The target is a peptidase M41 domain-containing protein from Planctopirus: MALSSDSERELTAYHEAGHIFVGILHGGRLKLASLEPEEDEGPRRFGDTTIAWRKSIRERSDFPLILCEVALAGPMAETIYSGDETHPAHVPQWQPDWRNALQMAERLMPDLRKQIEFLEDRCARLHRFLREDHHWTAIGDIADLLMCNDVVEHDDVIDLIQHWRR

The starting binder is a nanobody, numbered sequentially like the target: QVQLQESGGGLVQAGGSLRLSCAASGSSIRIGDMGWYRQAPGKEREFVAAISILELTNYADSVKGRFTISRDNAKNTVYLQMNSLKPEDTAVYYCAVIGNVVDERDYWGQGTQVTVSS

Co-folded model of the target and the binder:
Amino acid sequence: MALSSDSERELTAYHEAGHIFVGILHGGRLKLASLEPEEDEGPRRFGDTTIAWRKSIRERSDFPLILCEVALAGPMAETIYSGDETHPAHVPQWQPDWRNALQMAERLMPDLRKQIEFLEDRCARLHRFLREDHHWTAIGDIADLLMCNDVVEHDDVIDLIQHWRR
Amino acid sequence: QVQLQESGGGLVQAGGSLRLSCAASGSSIRIGDMGWYRQAPGKEREFVAAISILELTNYADSVKGRFTISRDNAKNTVYLQMNSLKPEDTAVYYCAVIGNVVDERDYWGQGTQVTVSS
């Protein structure tokens, strides 16, 4: 697939839509999502997604594992959209998400091999989950919002999901 | 508006088993993360187990290996299988829905009493 500036924007939109979708399903509140982040010297992916968590969720003993799923959801949505099934640890643009997920897994399981196996299991589960027709439709609608408005807030996404049939 | 209906509590001898159920109603889409908490007399409410919509499970250390949480997403129901019960498991058990997609609220059931006798 040839990449253009519009293709990279679409990849970023699906990436951020993955974070948003899984974050909201875990009860997170989307503070702000944008395809125009603050300046940074990292990869030329410009999306920014900020999710706030209520005290009752942050206090769950499995909160770091929830954050693993949210972090991996971006790469997994992008993988489904693009069809590129390269292992996420080997995609430079996804290194921040992968490192974030690994740091969260490390807080609950000290063995690196088990951490990686857990993340790989979660990637497989996310890939199957996000591909389900009604889930993928919701992700696509969120990505469209991001591409059309550049800034998306929590209520925009909730209104969209509430019109989701099924 | 999510409403939670717990069932399955009761009196059981130490070493015995109980299975708790909690059905959630009032949502037009699948409920997100569900869990169980408990409160013994004179103690603060404590976490027991949780299960995400992707079926990631987590347990309090005091119940690991003895309790199993599961869910039926088609019925919006969560289950807690409690085996090898001990007197210290005696408490009111509360079902909770944390992070309901529709309204961002946490919902709590009325509680069901579990009493484990020596």

Every structure and binding effect here is a computed prediction, not a measurement.

## Candidate 1

If the starting design acquires D33Y/D106W, which way is binding predicted to move? Sharply downward. Binder Asp33, in CDR1, hydrogen-bonds to target His26 and forms a salt bridge with Arg60, while Asp106, in CDR3, pairs with target Arg54. The aromatic replacements cannot make these salt bridges, a plausible cost, but the new pose is too uncertain to interpret or to blame on either substitution.

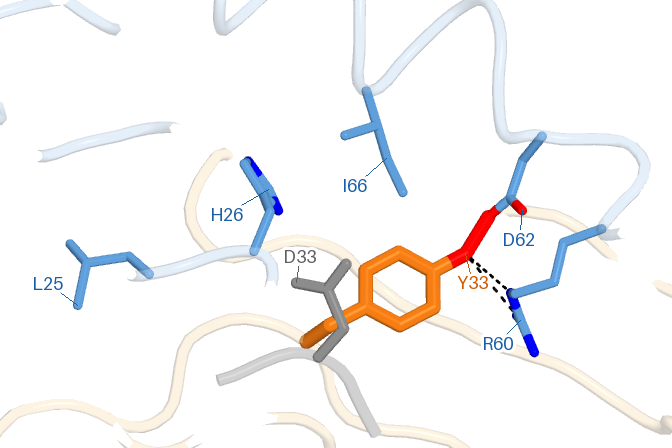
D33Y near target His26 and Arg60, with the old side chain gray, the new one orange and target residues blue. Here and below, any dashes link polar atoms that lie close in one sampled model; only those that persist from model to model count as bonds in the text.

## Candidate 2

With D106G alone, would you expect a stronger or weaker binder? Weaker. Glycine gives up the salt bridge to target Arg54 and a hydrogen bond to Ser56. New contacts elsewhere do not compensate, suggesting that this acid is useful.

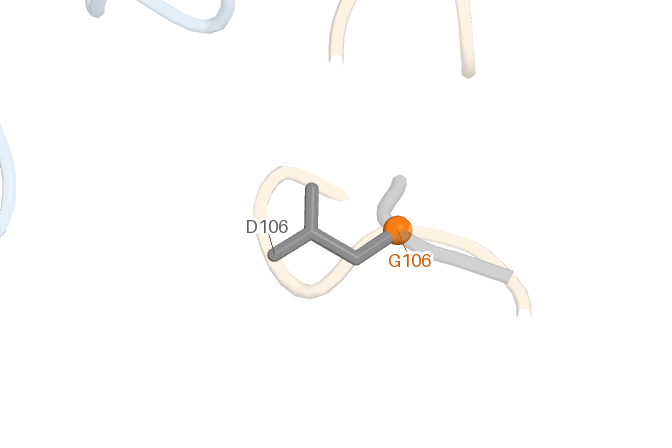
D106G, with the old binder overlaid on the new pose and no target residue near enough to draw.

## Candidate 3

Does D33M affect predicted binding? It seems to: binding weakens. Methionine rests against target Ile66 but abandons His26 and Arg60. A hydrophobic contact appears to be a poor exchange for a hydrogen bond and a salt bridge.

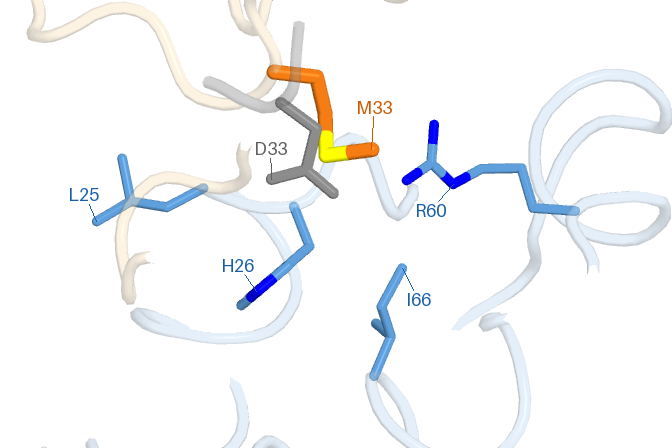
D33M among target His26, Arg60 and Ile66.

## Candidate 4

Is A50K predicted to improve on the starting design? No, it is a long step backward. Binder Ala50, in CDR2, only grazes target Arg60 and Asp62. Lysine might crowd this spot or repel the arginine, but no reliable pose emerges to show either.

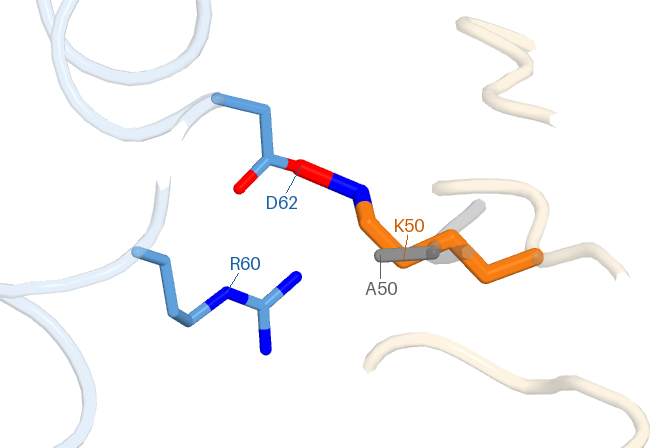
A50K near target Arg60 and Asp62.

## Candidate 5

Suppose the binder gains V101I: where does predicted binding go? Probably nowhere. Val101, in CDR3, lies against target Leu25, and isoleucine keeps that contact while also reaching Ile24. This hydrophobic patch seems to accept either side chain, and valine stays.

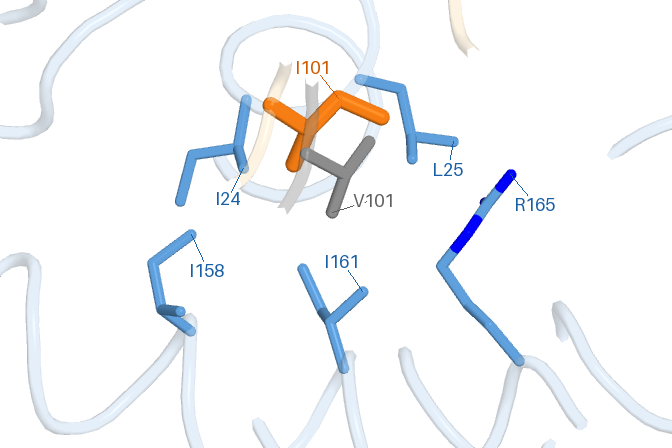
V101I beside target Ile24 and Leu25.

## Candidate 6

Would D33R make the modelled binder stronger or weaker? Weaker. Arginine finds a salt bridge with target Asp62, but loses His26 and puts a positive charge beside Arg60, the aspartate's former partner. Together with the methionine result, this suggests that the position prefers an acid.

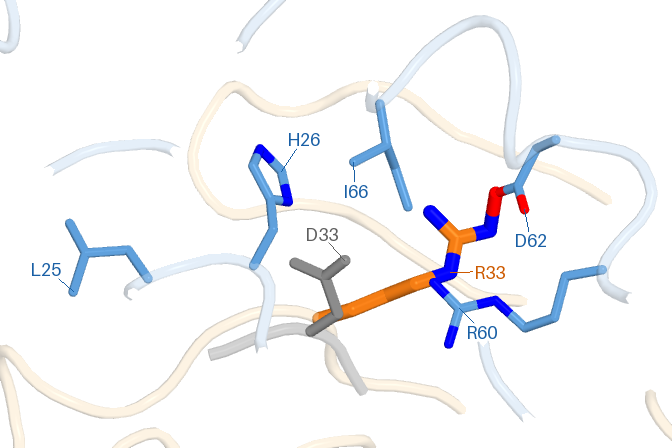
D33R among target His26, Arg60 and Asp62.

## Candidate 7

Does S28I/I98E change predicted binding? Apparently so, for the worse. Binder position 28, in CDR1, makes no lasting contact as serine or isoleucine. In CDR3, Glu98 trades isoleucine's packing against target Ile57 for a salt bridge with Arg60. The lost packing may matter more, although the two substitutions cannot be judged separately.

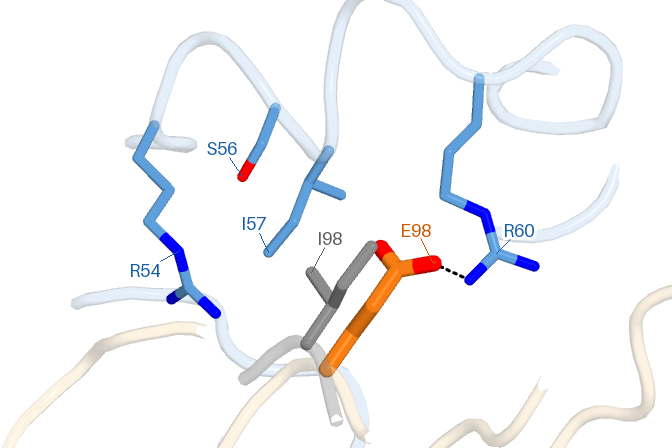
I98E near target Ile57 and Arg60.

## Candidate 8

Is S52H expected to be an improvement? No, a step backward. Ser52, in CDR2, sits just at the edge of target His26 and Glu69. Histidine hydrogen-bonds to target Asp62 and touches Leu65, but binder Asp33 stops packing against Arg60. In this setting, disturbing that neighbor may outweigh the gains.

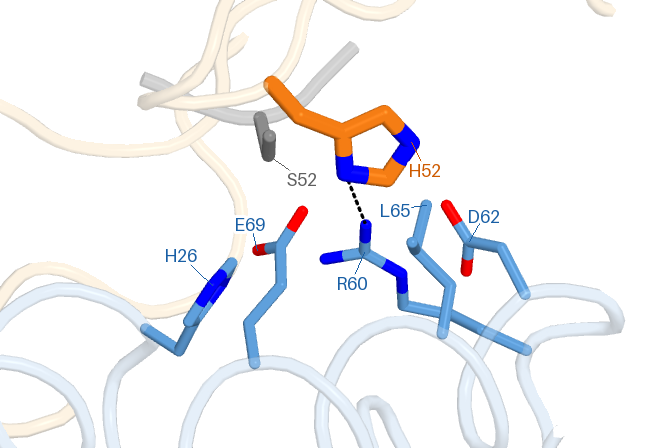
S52H near target Arg60, Asp62 and Leu65.

## Candidate 9

With S28Q, which direction does predicted binding take? Upward, most likely. The longer polar side chain brushes target Arg165, where serine had no stable partner, and binder Val101 picks up target Ile24. Such small changes do not fully explain the gain. S28Q is carried forward into the best design so far.

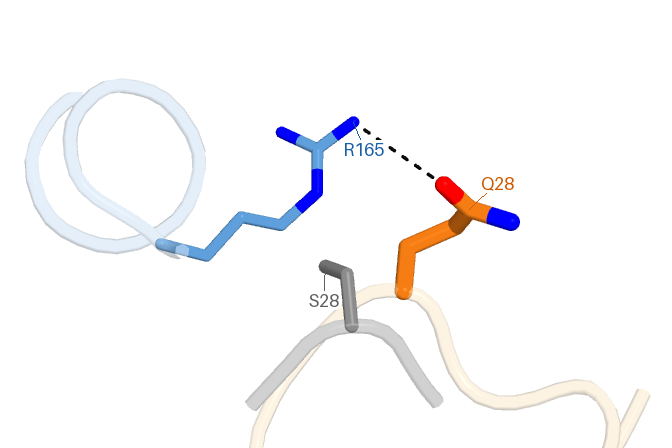
S28Q near target Arg165.

## Candidate 10

If S52K is added, is the binder predicted to be stronger or weaker? Much weaker. Lysine contacts target His26, Leu65 and Ile66 and forms a salt bridge with Asp62, but sits close to the positive Arg60. Binder Asp33 again loses its packing on that arginine, and binder Arg30 ends up near target Arg165. The two like-charge encounters together may be too costly in this design.

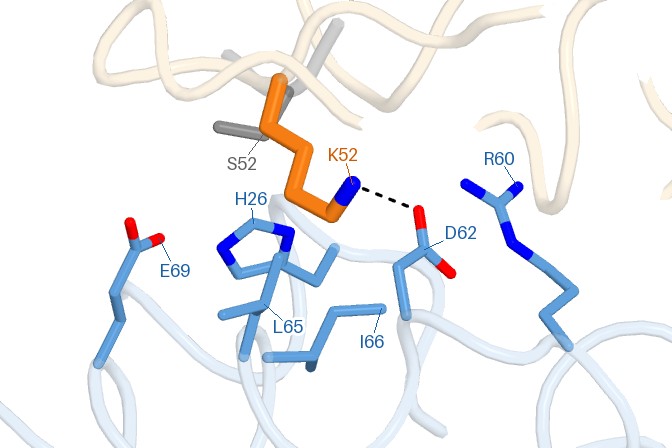
S52K among target His26, Arg60, Asp62 and Ile66.

## Candidate 11

Does L54D matter to predicted binding? It seems to: binding weakens greatly. Leu54, in CDR2, nestles against the target's helical residues Glu69, Leu126 and Phe129. Aspartate retains only Phe129 and brings its negative charge close to Glu69. Lost hydrophobic packing and repulsion probably both contribute.

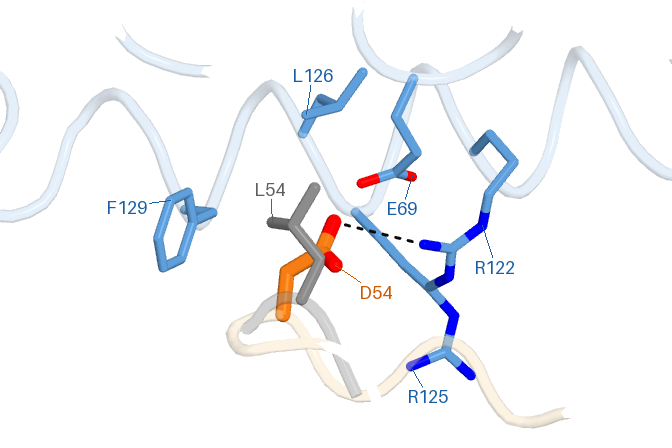
L54D among target Glu69, Leu126 and Phe129.

## Candidate 12

Is R30S/N100D predicted to beat the best design so far? Yes, it is an improvement. In CDR1, Arg30 only skimmed target His134, whereas Ser30 fits against Phe129 and makes a backbone hydrogen bond with His135. In CDR3, Asn100 was marginally in touch with target Arg54, whereas Asp100 forms a salt bridge with Arg165.

The pose shifts, and binder Gln28 gains packing on target His134 and a backbone-to-backbone hydrogen bond with Trp164. Binder Asn58 loses its contacts, and Asp33 keeps its salt bridge to target Arg60 without the packing. Less bulk and less positive charge plausibly suit this arginine-rich surface, though neither substitution can claim the gain alone. Both are kept.

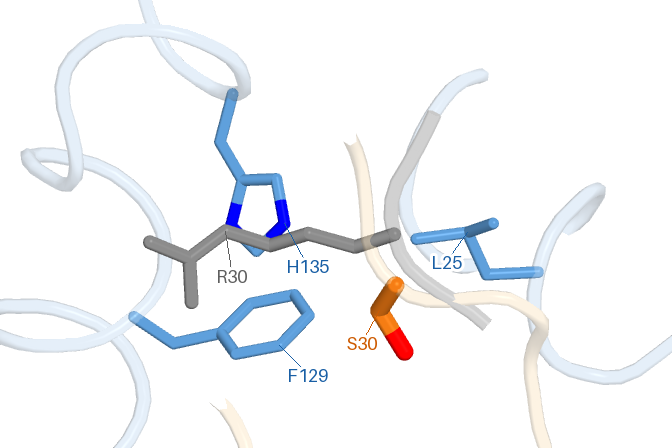
R30S near target Phe129 and His135, with the old binder overlaid on the new pose.

## Candidate 13

If that design acquires G26E/I31D, which way should predicted binding move? Steeply downward. Both CDR1 positions begin in faint contact with target Arg165. Glu26 stays peripheral and Asp31 forms a salt bridge with it, but binder Gln28 lets go of target Trp164, and Val2 of Arg165. One or both acids may unsettle the loop's fit.

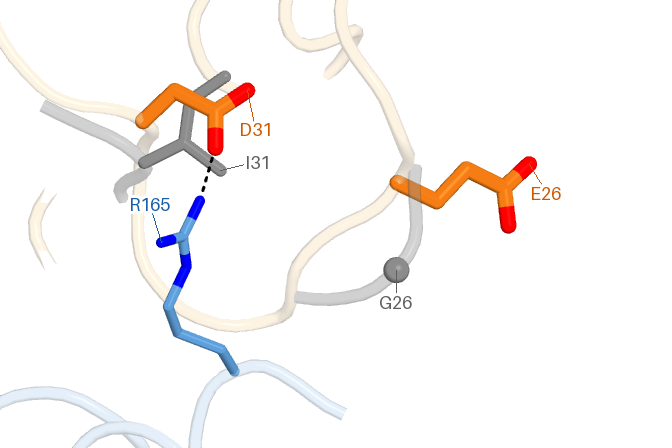
I31D and G26E near target Arg165.

## Candidate 14

Would you expect S30L to give a stronger or weaker binder? Far weaker. Leucine packs against target Ile161 and Arg165 in place of serine's contacts with Phe129 and His135. The pose moves, and binder Gln28 loses its packing on target His134 and its backbone bond to Trp164. Since arginine also lacked serine's contacts, a small side chain probably lets CDR1 settle closer.

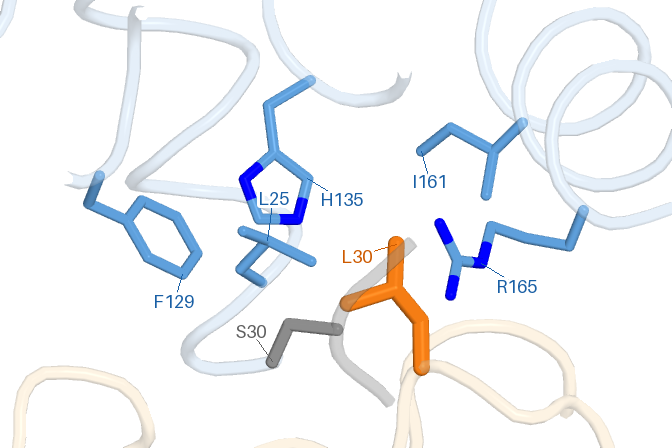
S30L among target Phe129, His135, Ile161 and Arg165.

## Candidate 15

Does Q28I affect modelled binding? Yes, it weakens markedly. Binder Gln28 now hydrogen-bonds to target His134 and Trp164 and packs against both. Isoleucine is left with a backbone hydrogen bond to target Arg165. Its branched, nonpolar side chain seems unable to reproduce glutamine's mix of reach and hydrogen bonding.

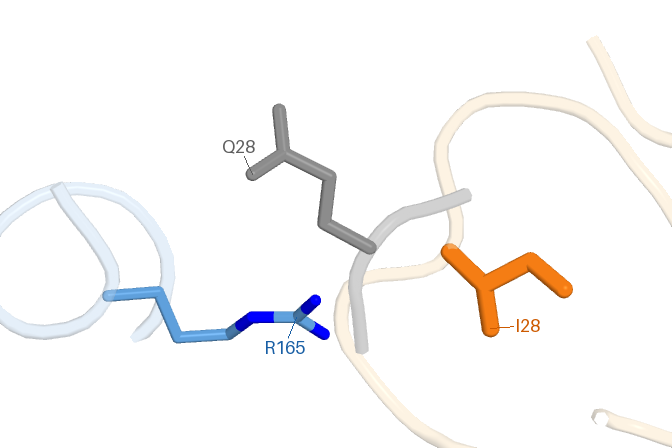
Q28I near target Arg165, with the old binder overlaid on the new pose.

## Candidate 16

Is D33N/I98Y a predicted advance on the best design so far? No, a major setback. Binder Asn33 preserves the hydrogen bond to target His26 but loses the salt bridge to Arg60. Position 98 merely swaps a glancing contact with target Arg60 for one with Arg54. The missing charge fits the earlier results at position 33, but tyrosine could share the blame.

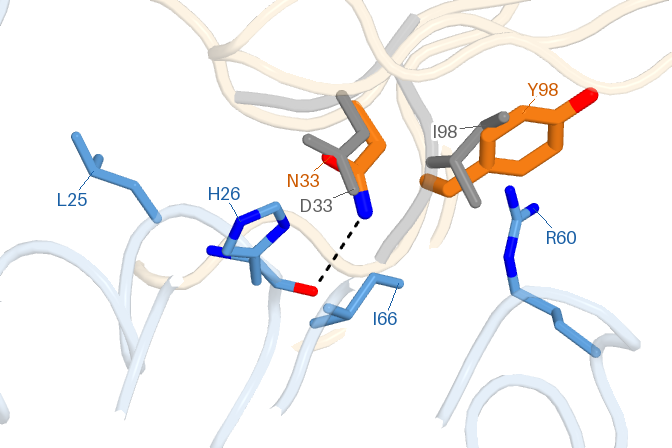
D33N and I98Y, with target His26 and Arg60.

## Candidate 17

Given I31D/S52R, where does predicted binding head? Far downward. Binder Asp31 leaves target Arg165 to touch Leu25 and hydrogen-bond to His135. Binder Arg52 reaches target Asp62 for a salt bridge, while pressing against the like-charged Arg60. The pose shifts, costing binder Gln28 its packing on target His134 and its backbone bond to Trp164. That bond also broke in the other candidate containing I31D, which makes the aspartate a suspect without isolating it.

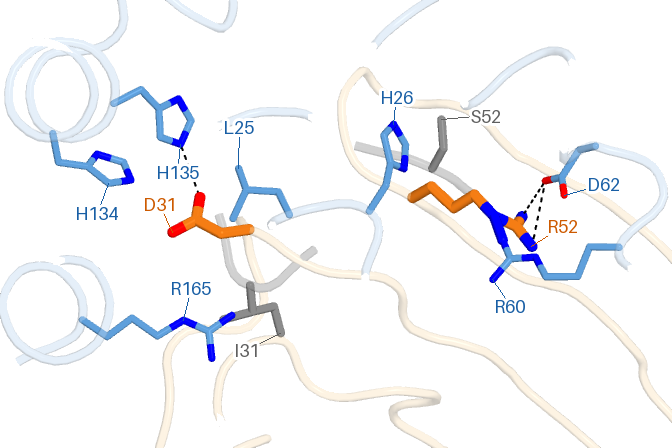
S52R and I31D, with target Leu25, Arg60, Asp62 and His135.

## Candidate 18

If S52K is made now, with R30S/N100D in place, is the predicted binder stronger or weaker? Stronger. Where serine offered little, lysine again forms a salt bridge with target Asp62 and packs against His26 and Ile66, still close to Arg60. Binder Asp33 gives up target His26 but keeps its salt bridge, and binder Leu56 slips off target Glu69.

The same substitution fared very badly in candidate 10. Here, however, binder Arg30 is no longer present to repel target Arg165, and Asp33 has no packing on Arg60 left to lose. Those differences may let lysine's new contacts pay off, and S52K is kept.

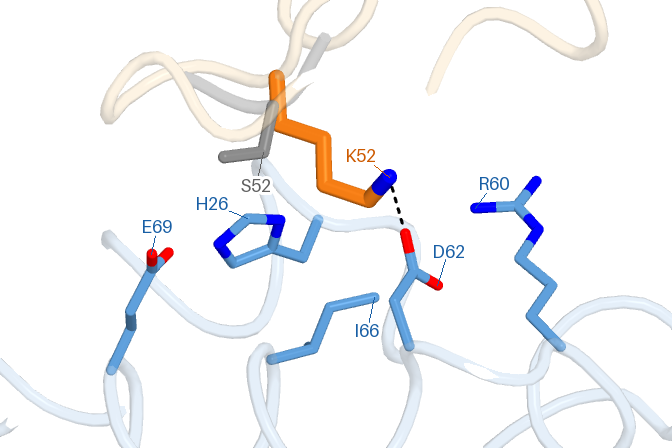
S52K among target His26, Arg60, Asp62 and Ile66.

## What this target wants

The best design overall carries S28Q/R30S/S52K/N100D. It is predicted to bind far better than the starting design, with a confidently modelled interface: QVQLQESGGGLVQAGGSLRLSCAASGSQISIGDMGWYRQAPGKEREFVAAIKILELTNYADSVKGRFTISRDNAKNTVYLQMNSLKPEDTAVYYCAVIGDVVDERDYWGQGTQVTVSS

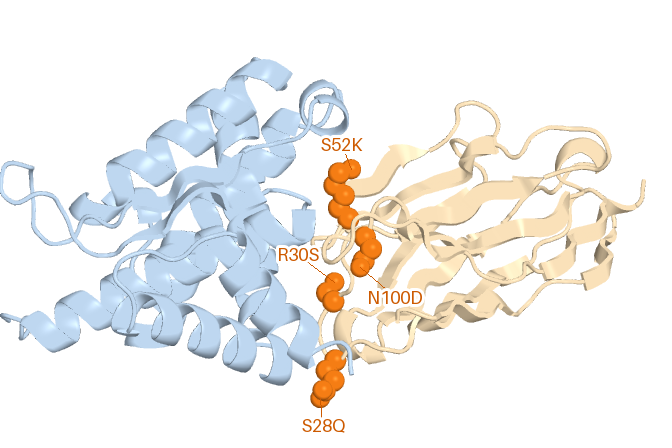
The final complex, with the target pale blue, the binder pale orange and the changed side chains as orange spheres.

The predictions favor a CDR1 that lies close against target Phe129, His134, His135 and Trp164, with polar glutamine at binder position 28, hydrophobic Ile29 beside it and a small serine at 30. They also favor hydrophobic side chains in CDR2, where Ile53, Leu54 and Leu56 cover target Leu25, Leu65, Leu126 and Phe129. At binder position 101, valine and isoleucine serve about equally.

Around this packing, the predictions favor specific charge pairs: binder Asp33 with target Arg60, and Asp100, tested only alongside Ser30, with target Arg165. Binder Asp106 is worth retaining on the evidence of the starting pose. Lys52 pairs with target Asp62, but helps only once R30S/N100D is present.

They argue against removing the acid at binder position 33, placing one at 54, or using lysine at 50, isoleucine at 28 or leucine at 30. Aspartate at 31 is doubtful too. Several candidates gain a salt bridge and still fall behind, so a new charge pair looks worthwhile only when the rest of the interface can accommodate it.